# Fitting a nanobody to a bacterial CarboxypepD_reg-like domain

This site poses a mixed chemical problem. Aromatic and aliphatic side chains, which need close nonpolar company, lie near acidic loops that call for polar partners. The target is a bacterial CarboxypepD_reg-like domain-containing protein, and the binder is a nanobody. All structures and effects on binding described here are predictions, with no laboratory measurement behind them.

Target sequence: MRFKITFFISFFFCIFSAFGQRTLSGKTIDQFLESAIGITIFDKDTTKIGQSDLNGYFQIELPKETDTLIFAGVGYEWATIAVPKECKNLELVLFMASTYDFMSPKKVDRLRKKEFEKLSELHTQAFQKGIFKTEKPCAIRKFEPDFPELDKIRRQHKLTKKEIKTKFKELKIGDIIKVPTQTWSAYTNGTDFGCLITGMVIGKNKKKRGYNLIIKVTDNLCEKDKAIYNGNPVKIGDSITHNMKYFKIITE

Starting nanobody: QVQLVETGGGLVQAGGSLRLSCAASGSISSIYAYGWFRQAPGKEREFVATIAATIDYTYYADSVKGRFTISRDNGKNMVYLQMHSLKPEDTAIYYCAADRRRRLITGPGNYYWGQGTQVTVSS

The two are predicted to dock like this:
């Protein structure tokens, strides 16, 4: 009994040691080359495995097979980092989270991508200033948009110029149509596949920037009448002006 | 679209406890963070606590550390704020917030918001 317990304890300890840890050290800074404070490090299974100190330094132990880490902190965009097994000194530039309030989702991600594309230069600057010790990053990063499916969704629902002109001519006063909600929140979710407004065409006009339908709302397929259209709540009986270039019209 | 509904507010004596709930519905699979804010009469809405939806990360305002605990139940789409050792200065309308971006909710921003629930702490 004692011998079996001792053997089991020793065997468990040896197995745990043999499957091993590797040490990863490094430093986190922001895009202004200042230390990134309060950065917590997670493995791919969302378990906390370490954190940076007040000067942005960290040292963590992780399983040898670990190849992906998440760096997260208050005021920062989360970073998903592919870490090659040969990387022993991980030096990262982390972006402070911008609000981008009242900008379109497309513009937000365009601006964020532009900043992301500066990573190589920022790393080089940190090295030249002695903030980083290694000139080339050993981590692999890719840009992660805040609104990853938005352009695909809009393209799937968008009419071509030819389709717009044809459909505008075909639509008559009194026709019942469905339109998706326009982007009513620049960054919270302006495009919702399942959120449709149903209405009757009560007017049509062609203006400088396109073909417009004036629609009296007859039903709201959005969750419990919570639709926002051009920044305003929409109720049954309201009239809205729909520019055909932004969203596909869905007829029954 | 995301909808948030707070419940569990009420009147409680100083030193007491209260548990707030936030029920999330709609397109919630895309939410990365939840938070609690509060607003006392005549004051700005202030941060209380935040929780990530997908990683084990919580963060608290200094004024509530050690007294309040944020938690979540992803199976029920619920976020909770457990409040202990309540003080009269905790009196406020408490709001649940949600964000689709890969970050925590700690500052001002255009989030999904609930309607709020009143918490009143009597001396």
């Amino acid at each position: 009994m004692r011998f079996k317990i001792t053997f089991f304890i020793s065997f468990f300890f040896c197995i745990f040691s043999a499957f091993g840890q590797r040490t990863l050290s490094g430093k986190t800074i922001d895009q202004f080359l200042e230390s990134a404070i309060g950065i917590t490090i997670f493995d791919k299974d969302t378990t906390k495995i370490g954190q940076s100190d007040l000067n942005g330094y960290f040292q963590i132990e992780l399983p040898k097979e670990t190849d992906t880490l998440i760096f997260a902190g208050v005021g920062y965009e989360w970073a998903t980092i592919a870490v090659p097994k040969e990387c022993k000194n991980l030096e990262l530039v982390l972006f402070m989270a911008s609000t981008y309030d009242f900008m379109s989702p497309k513009k937000v991600d365009r601006l964020r991508k532009k900043e992301f594309e500066k990573l190589s230069e920022l790393h080089t600057q940190a090295f030249q200033k002695g903030i980083f010790k290694t000139e080339k990053p050993c981590a692999i990063r890719k840009f992660e948009p805040d609104f990853p499916e938005l352009d695909k969704i809009r393209r799937q629902h968008k009419l071509t110029k030819k389709e717009i002109k044809t459909k505008f001519k075909e639509l008559k006063i009194g026709d019942i149509i469905k339109v998706p909600t326009q982007t009513w929140s620049a960054y919270t979710n302006g495009t919702d596949f399942g959120c449709l407004i149903t209405g009757m065409v009560i007017g049509k006009n062609k203006k400088k920037r396109g073909y417009n339908l004036i629609i009296k709302v007859t039903d709201n397929l959005c969750e419990k009448d919570k639709a926002i259209y051009n920044g305003n709540p929409v109720k049954i009986g309201d009239s809205i002006t729909h520019n055909m270039k932004y969203f596909k019209i869905i007829t029954e | 679209q995301v909808q948030l509904v707070e419940t569990g507010g009420g009147l409680v004596q100083a030193g007491g406890s209260l548990r707030l709930s936030c029920a999330a519905s709609g397109s919630i699979s895309s939410i990365y963070a939840y938070g609690w804010f509060r607003q006392a009469p005549g004051k700005e809405r202030e941060f209380v606590a935040t929780i990530a939806a997908t990683i084990d990360y919580t963060y608290y305002a200094d004024s509530v550390k050690g007294r309040f605990t944020i938690s979540r139940d992803n199976g029920k789409n619920m976020v909770y704020l457990q409040m202990h050792s309540l003080k009269p200065e905790d009196t406020a309308i408490y709001y649940c917030a949600a964000d689709r971006r890969r970050r925590l909710i700690t500052g001002p921003g255009n989030y999904y918001w609930g309607q709020g629930t009143q918490v009143t702490v009597s001396s």

Residues are numbered sequentially along each chain, without an antibody numbering scheme. Every mutation is in the binder and is made on the running best, initially the starting nanobody.

## 1. Y32G and D56E

Y32 in CDR1 rests against target W78, while D56 in CDR2 grazes target F42 and T46. The pair is strongly disfavored by the calculation, and no reliable complex emerges. Glycine removes the ring and may loosen CDR1, while glutamate lengthens an acid near a nonpolar surface. Either could be responsible.

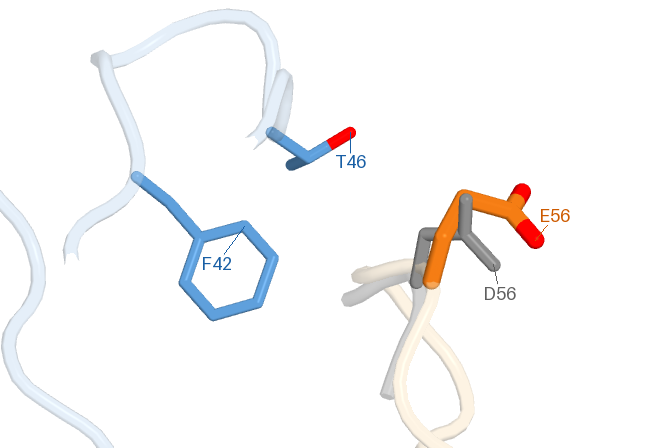
D56E beside target F42 and T46, with the old side chain gray, the new one orange and target residues blue. Only one of the repeated predictions is pictured each time, with dashes for its possible hydrogen bonds; the text follows the consensus of the predictions, so the two can differ.

## 2. R102E and Y112P

In CDR3, R102 forms a salt bridge with target E144 and lies against target W78, sharing a backbone hydrogen bond with it. Binder Y112 contacts target T188. These mutations are predicted to impair binding severely, leaving the pose uncertain. Glutamate may repel the former salt-bridge partner, and proline may distort the base of the loop.

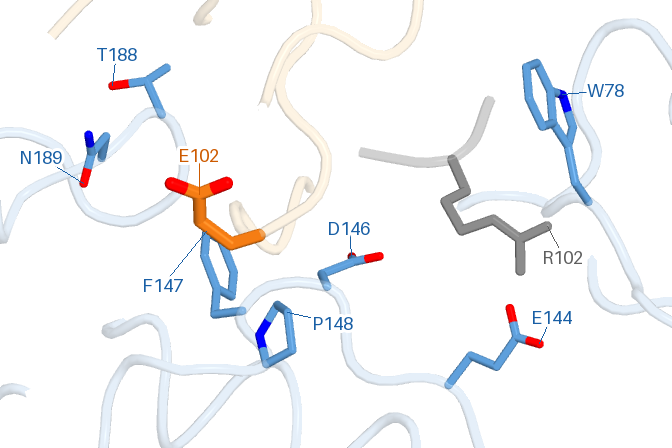
R102E overlaid on the earlier pose, near target W78, E144 and D146.

## 3. L104V

L104 in CDR3 only brushes target V74 and W78. With valine, the design is far less likely to bind, by the model, and has no dependable pose. Such light contacts do not explain the loss. Perhaps a shorter side chain that branches next to the backbone suits the loop's shape poorly.

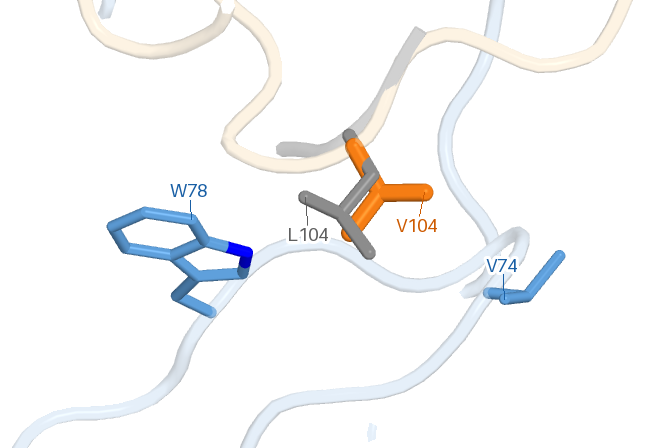
L104V overlaid on the earlier pose, beside target V74 and W78.

## 4. Y57R and Y112L

Y57 in CDR2 spreads over target T40, F42, A72, G73 and V74, and binder Y112 meets target T188. The combination is computed to be highly unfavorable, with no convincing placement. Arginine may bring an unpaired charge onto a largely nonpolar patch, although the loss of the ring at 112 could also matter.

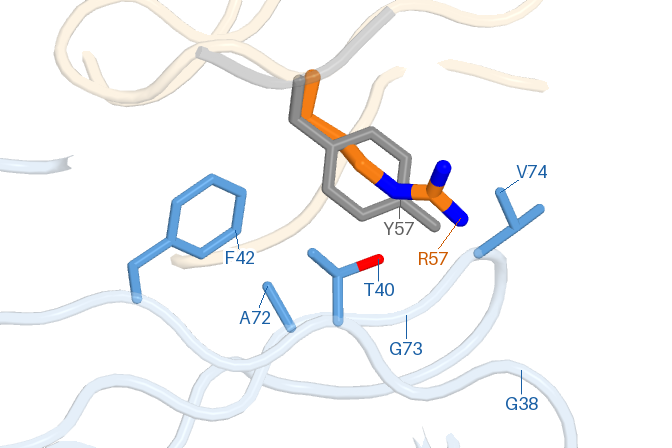
Y57R near target T40, F42, A72, G73 and V74.

## 5. L104F

Here a ring replaces the CDR3 leucine that skims target V74 and W78. Predicted binding is essentially unchanged, so the running best stays. F104 packs against target A72, G73, V74 and W78, but binder Y57 loses target A72 and G73, and binder Y112 loses target T188. The ring seems to take over a neighbor's surface, trading one contact for another.

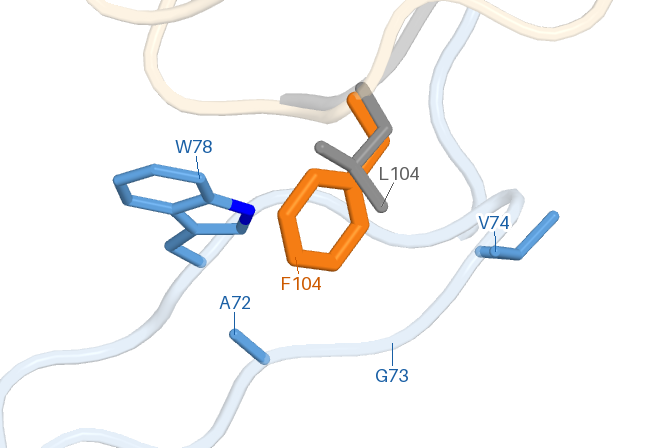
L104F with target A72, G73, V74 and W78.

## 6. G26E and G109H

G26 in CDR1 lies at the fringe of target E223, and G109 in CDR3 lightly touches target D101. The calculation disfavors this design. H109 settles against target D101, while E26 finds no lasting partner. Repulsion from the target glutamate, or the loss of either flexible glycine, may outweigh the added contact.

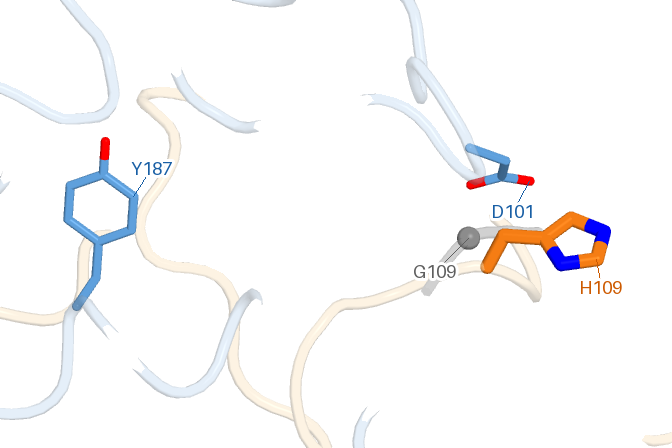
G109H near target D101 and Y187.

## 7. Y57W

Tryptophan replaces the CDR2 tyrosine that covers target T40, F42 and A72 through V74. This single mutation is predicted to impair binding greatly, and the model cannot settle on a pose. The larger ring system probably does not fit, which suggests that nonpolar character alone is insufficient here.

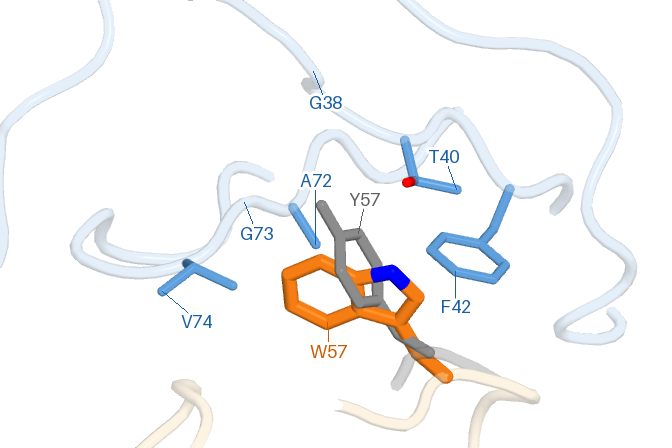
Y57W beside target T40, F42, A72, G73 and V74.

## 8. G26R and R101K

Binder G26 grazes target E223, and R101 in CDR3 leans on target D146 and Y187. The pair is computed to be very unfavorable and yields no trustworthy complex. Lysine keeps the charge but lacks arginine's flat, hydrogen-bonding guanidinium group. Replacing the glycine could also be costly, since both designs that alter position 26 fare worse.

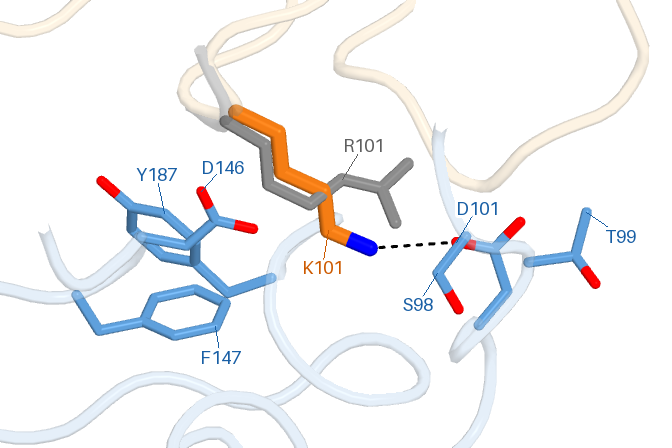
R101K near target T99, D146, F147 and Y187.

## 9. I55L

I55 in CDR2 nestles against target F42, T46 and W78. Leucine is favored by the calculation, and this design becomes the running best. L55 keeps those partners and also reaches target I70, while binder L104 now packs against target W78. Moving the branch one carbon outward apparently fills this hydrophobic patch better without adding bulk.

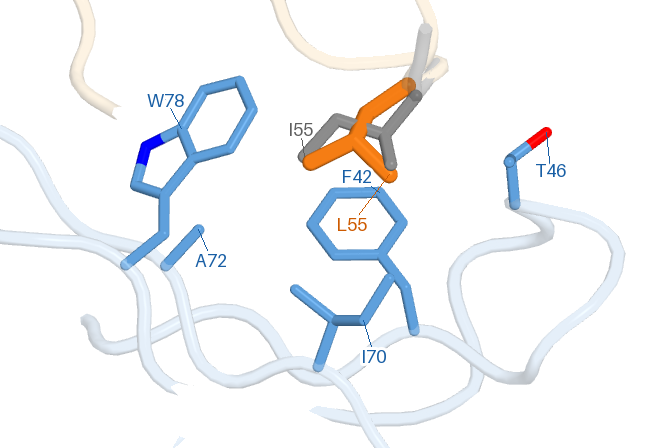
I55L among target F42, T46, I70, A72 and W78.

## 10. G107R

G107 in CDR3 has no consistent contact with the target. Arginine is predicted to improve binding and joins I55L in the running best. It only brushes target A97, S98 and T99, so direct contacts explain little. Extra positive charge near an acidic region, or a less flexible loop, might contribute.

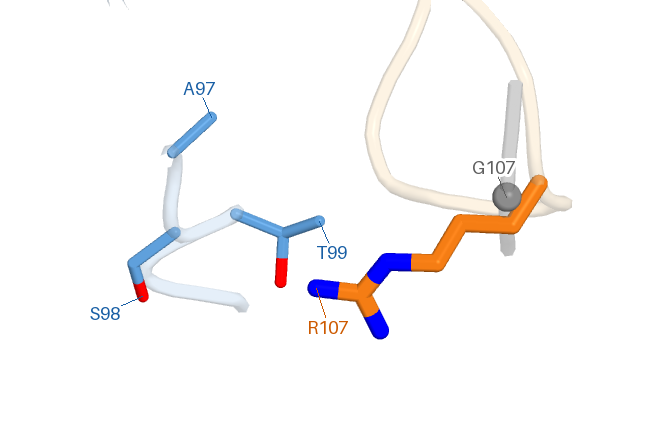
G107R alongside target A97, S98 and T99.

## 11. Y32K

Lysine replaces the CDR1 tyrosine lying against target W78. The design is about equally likely to bind, by the model, and is not carried forward. K32 still packs against that tryptophan, presumably through its hydrocarbon stem, so a ring appears dispensable. Binder R101 loses a hydrogen bond it makes in the running best to the backbone of target T99, with no evident net cost.

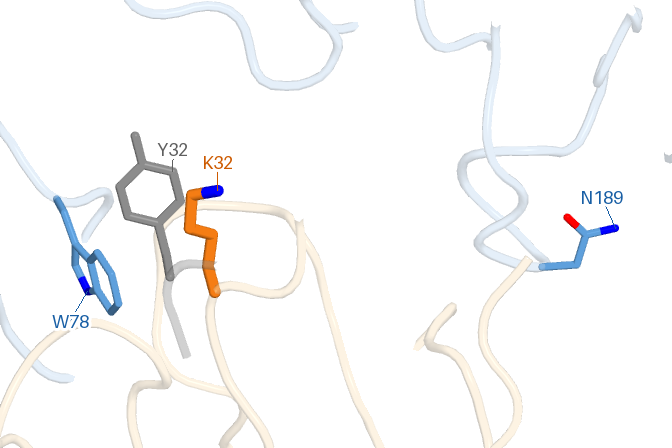
Y32K near target W78 and N189.

## 12. R101L

In CDR3, R101 contacts target D146 and donates that hydrogen bond to target T99. Leucine is heavily disfavored by the calculation. It packs against target D146 and F147, but its neighbors rearrange. Binder R102 gains a salt bridge to target D146 and a hydrogen bond to the backbone of target P145, while losing its bond to target W78. Binder R103 moves away from the like charge of target R112 but loses its salt bridge to target E77.

Since the bond to target T99 can be lost harmlessly, the wider rearrangement is the likelier cause. Arginine may hold CDR3 in register, a role lysine might also fail to fill.

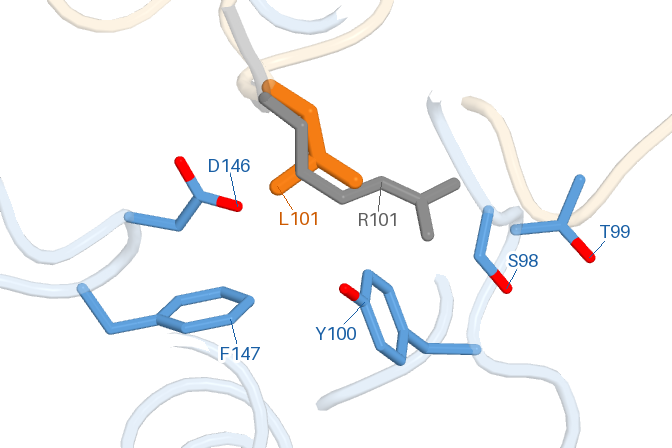
R101L with target S98, T99, Y100, D146 and F147.

## 13. T54K

T54 in CDR2 makes glancing contact with target T46 and W78. The mutation is computed to be roughly neutral, and threonine stays. K54 only grazes target T46, and binder R101 again loses its bond to target T99. This side chain probably sits too far out to contribute much.

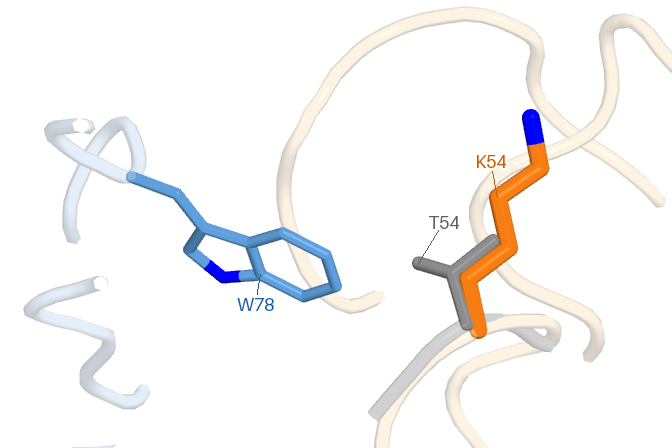
T54K near target W78.

## 14. R100V

R100 in CDR3 lightly touches target D146, N189 and T191. Valine makes no appreciable difference to predicted binding and is not kept. V100 packs against target Y187, which may offset the loss of loose polar contacts. Evidently the model does not need every CDR3 arginine.

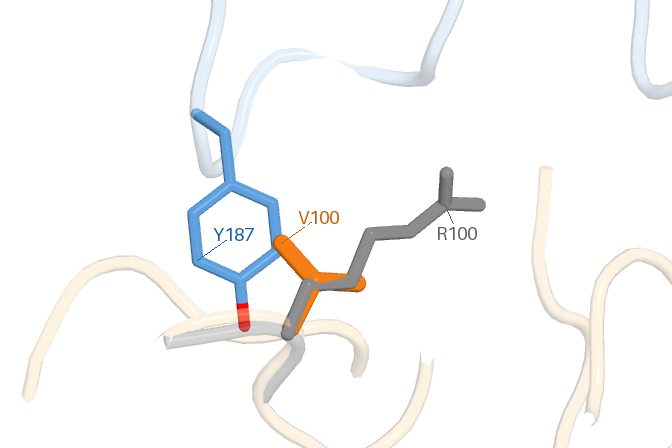
R100V beside target Y187, with the old binder overlaid on the new pose.

## 15. Y57L and T106L

Y57 in CDR2 covers target T40, F42, A72 and G73 and hydrogen-bonds to the backbone of target V74, a residue that T106 in CDR3 just brushes. With both leucines, the design is more likely to bind, by the model, and becomes the running best.

L57 packs against target A72 and W78, and L106 against target V74. Binder T54 gains a backbone hydrogen bond to target T46, while binder R103 and L104 pack against target E77 and V74, respectively. Compact nonpolar groups may let the loops seat more closely than tryptophan or arginine at 57 would, but neither mutation can be credited alone.

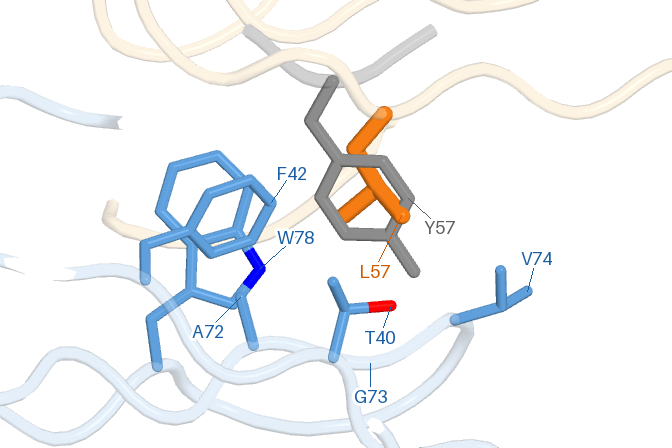
Y57L with target T40, F42, A72, G73, V74 and W78.

## What the target asks of a binder

The best design overall carries I55L, Y57L, T106L and G107R. It is strongly favored over the start by the calculation, and its interface is predicted with confidence.

Final nanobody: QVQLVETGGGLVQAGGSLRLSCAASGSISSIYAYGWFRQAPGKEREFVATIAATLDLTYYADSVKGRFTISRDNGKNMVYLQMHSLKPEDTAIYYCAADRRRRLILRPGNYYWGQGTQVTVSS

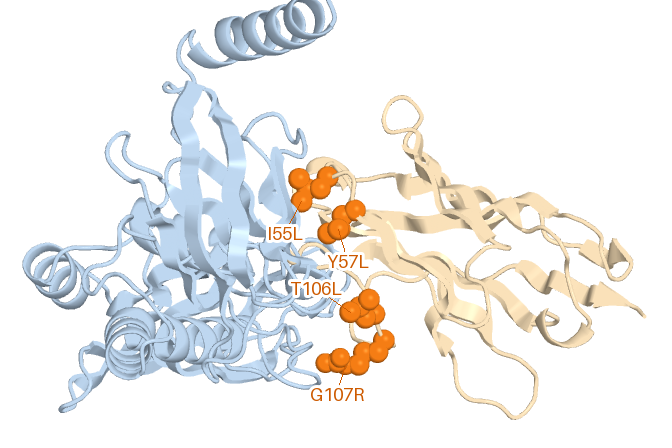
The final complex, with the target pale blue, the binder pale orange and the side chains that differ from the start as orange spheres.

The predictions favor well-fitted nonpolar side chains around target W78, F42, I70, A72 and V74. Leucine serves at binder position 55 and, as a pair, at 57 and 106, while 104 accepts leucine or phenylalanine.

For the polar part of the site, the predictions favor keeping binder R101 against target T99 and D146, and adding arginine at 107. The best design also retains binder R102, bonded backbone to backbone with target W78; binder R103, bridging target E77 and D146; and binder Y112, against target T188 and N189. None of those three is tested alone. Binder positions 32, 54 and 100 tolerate some change.

The clearest things to avoid, by the model, are tryptophan at binder position 57, valine at 104 and leucine at 101. Arginine at 57, lysine at 101, glutamate at 102 and replacements for binder G26 or Y112 are also suspect, though they appear only in paired mutations.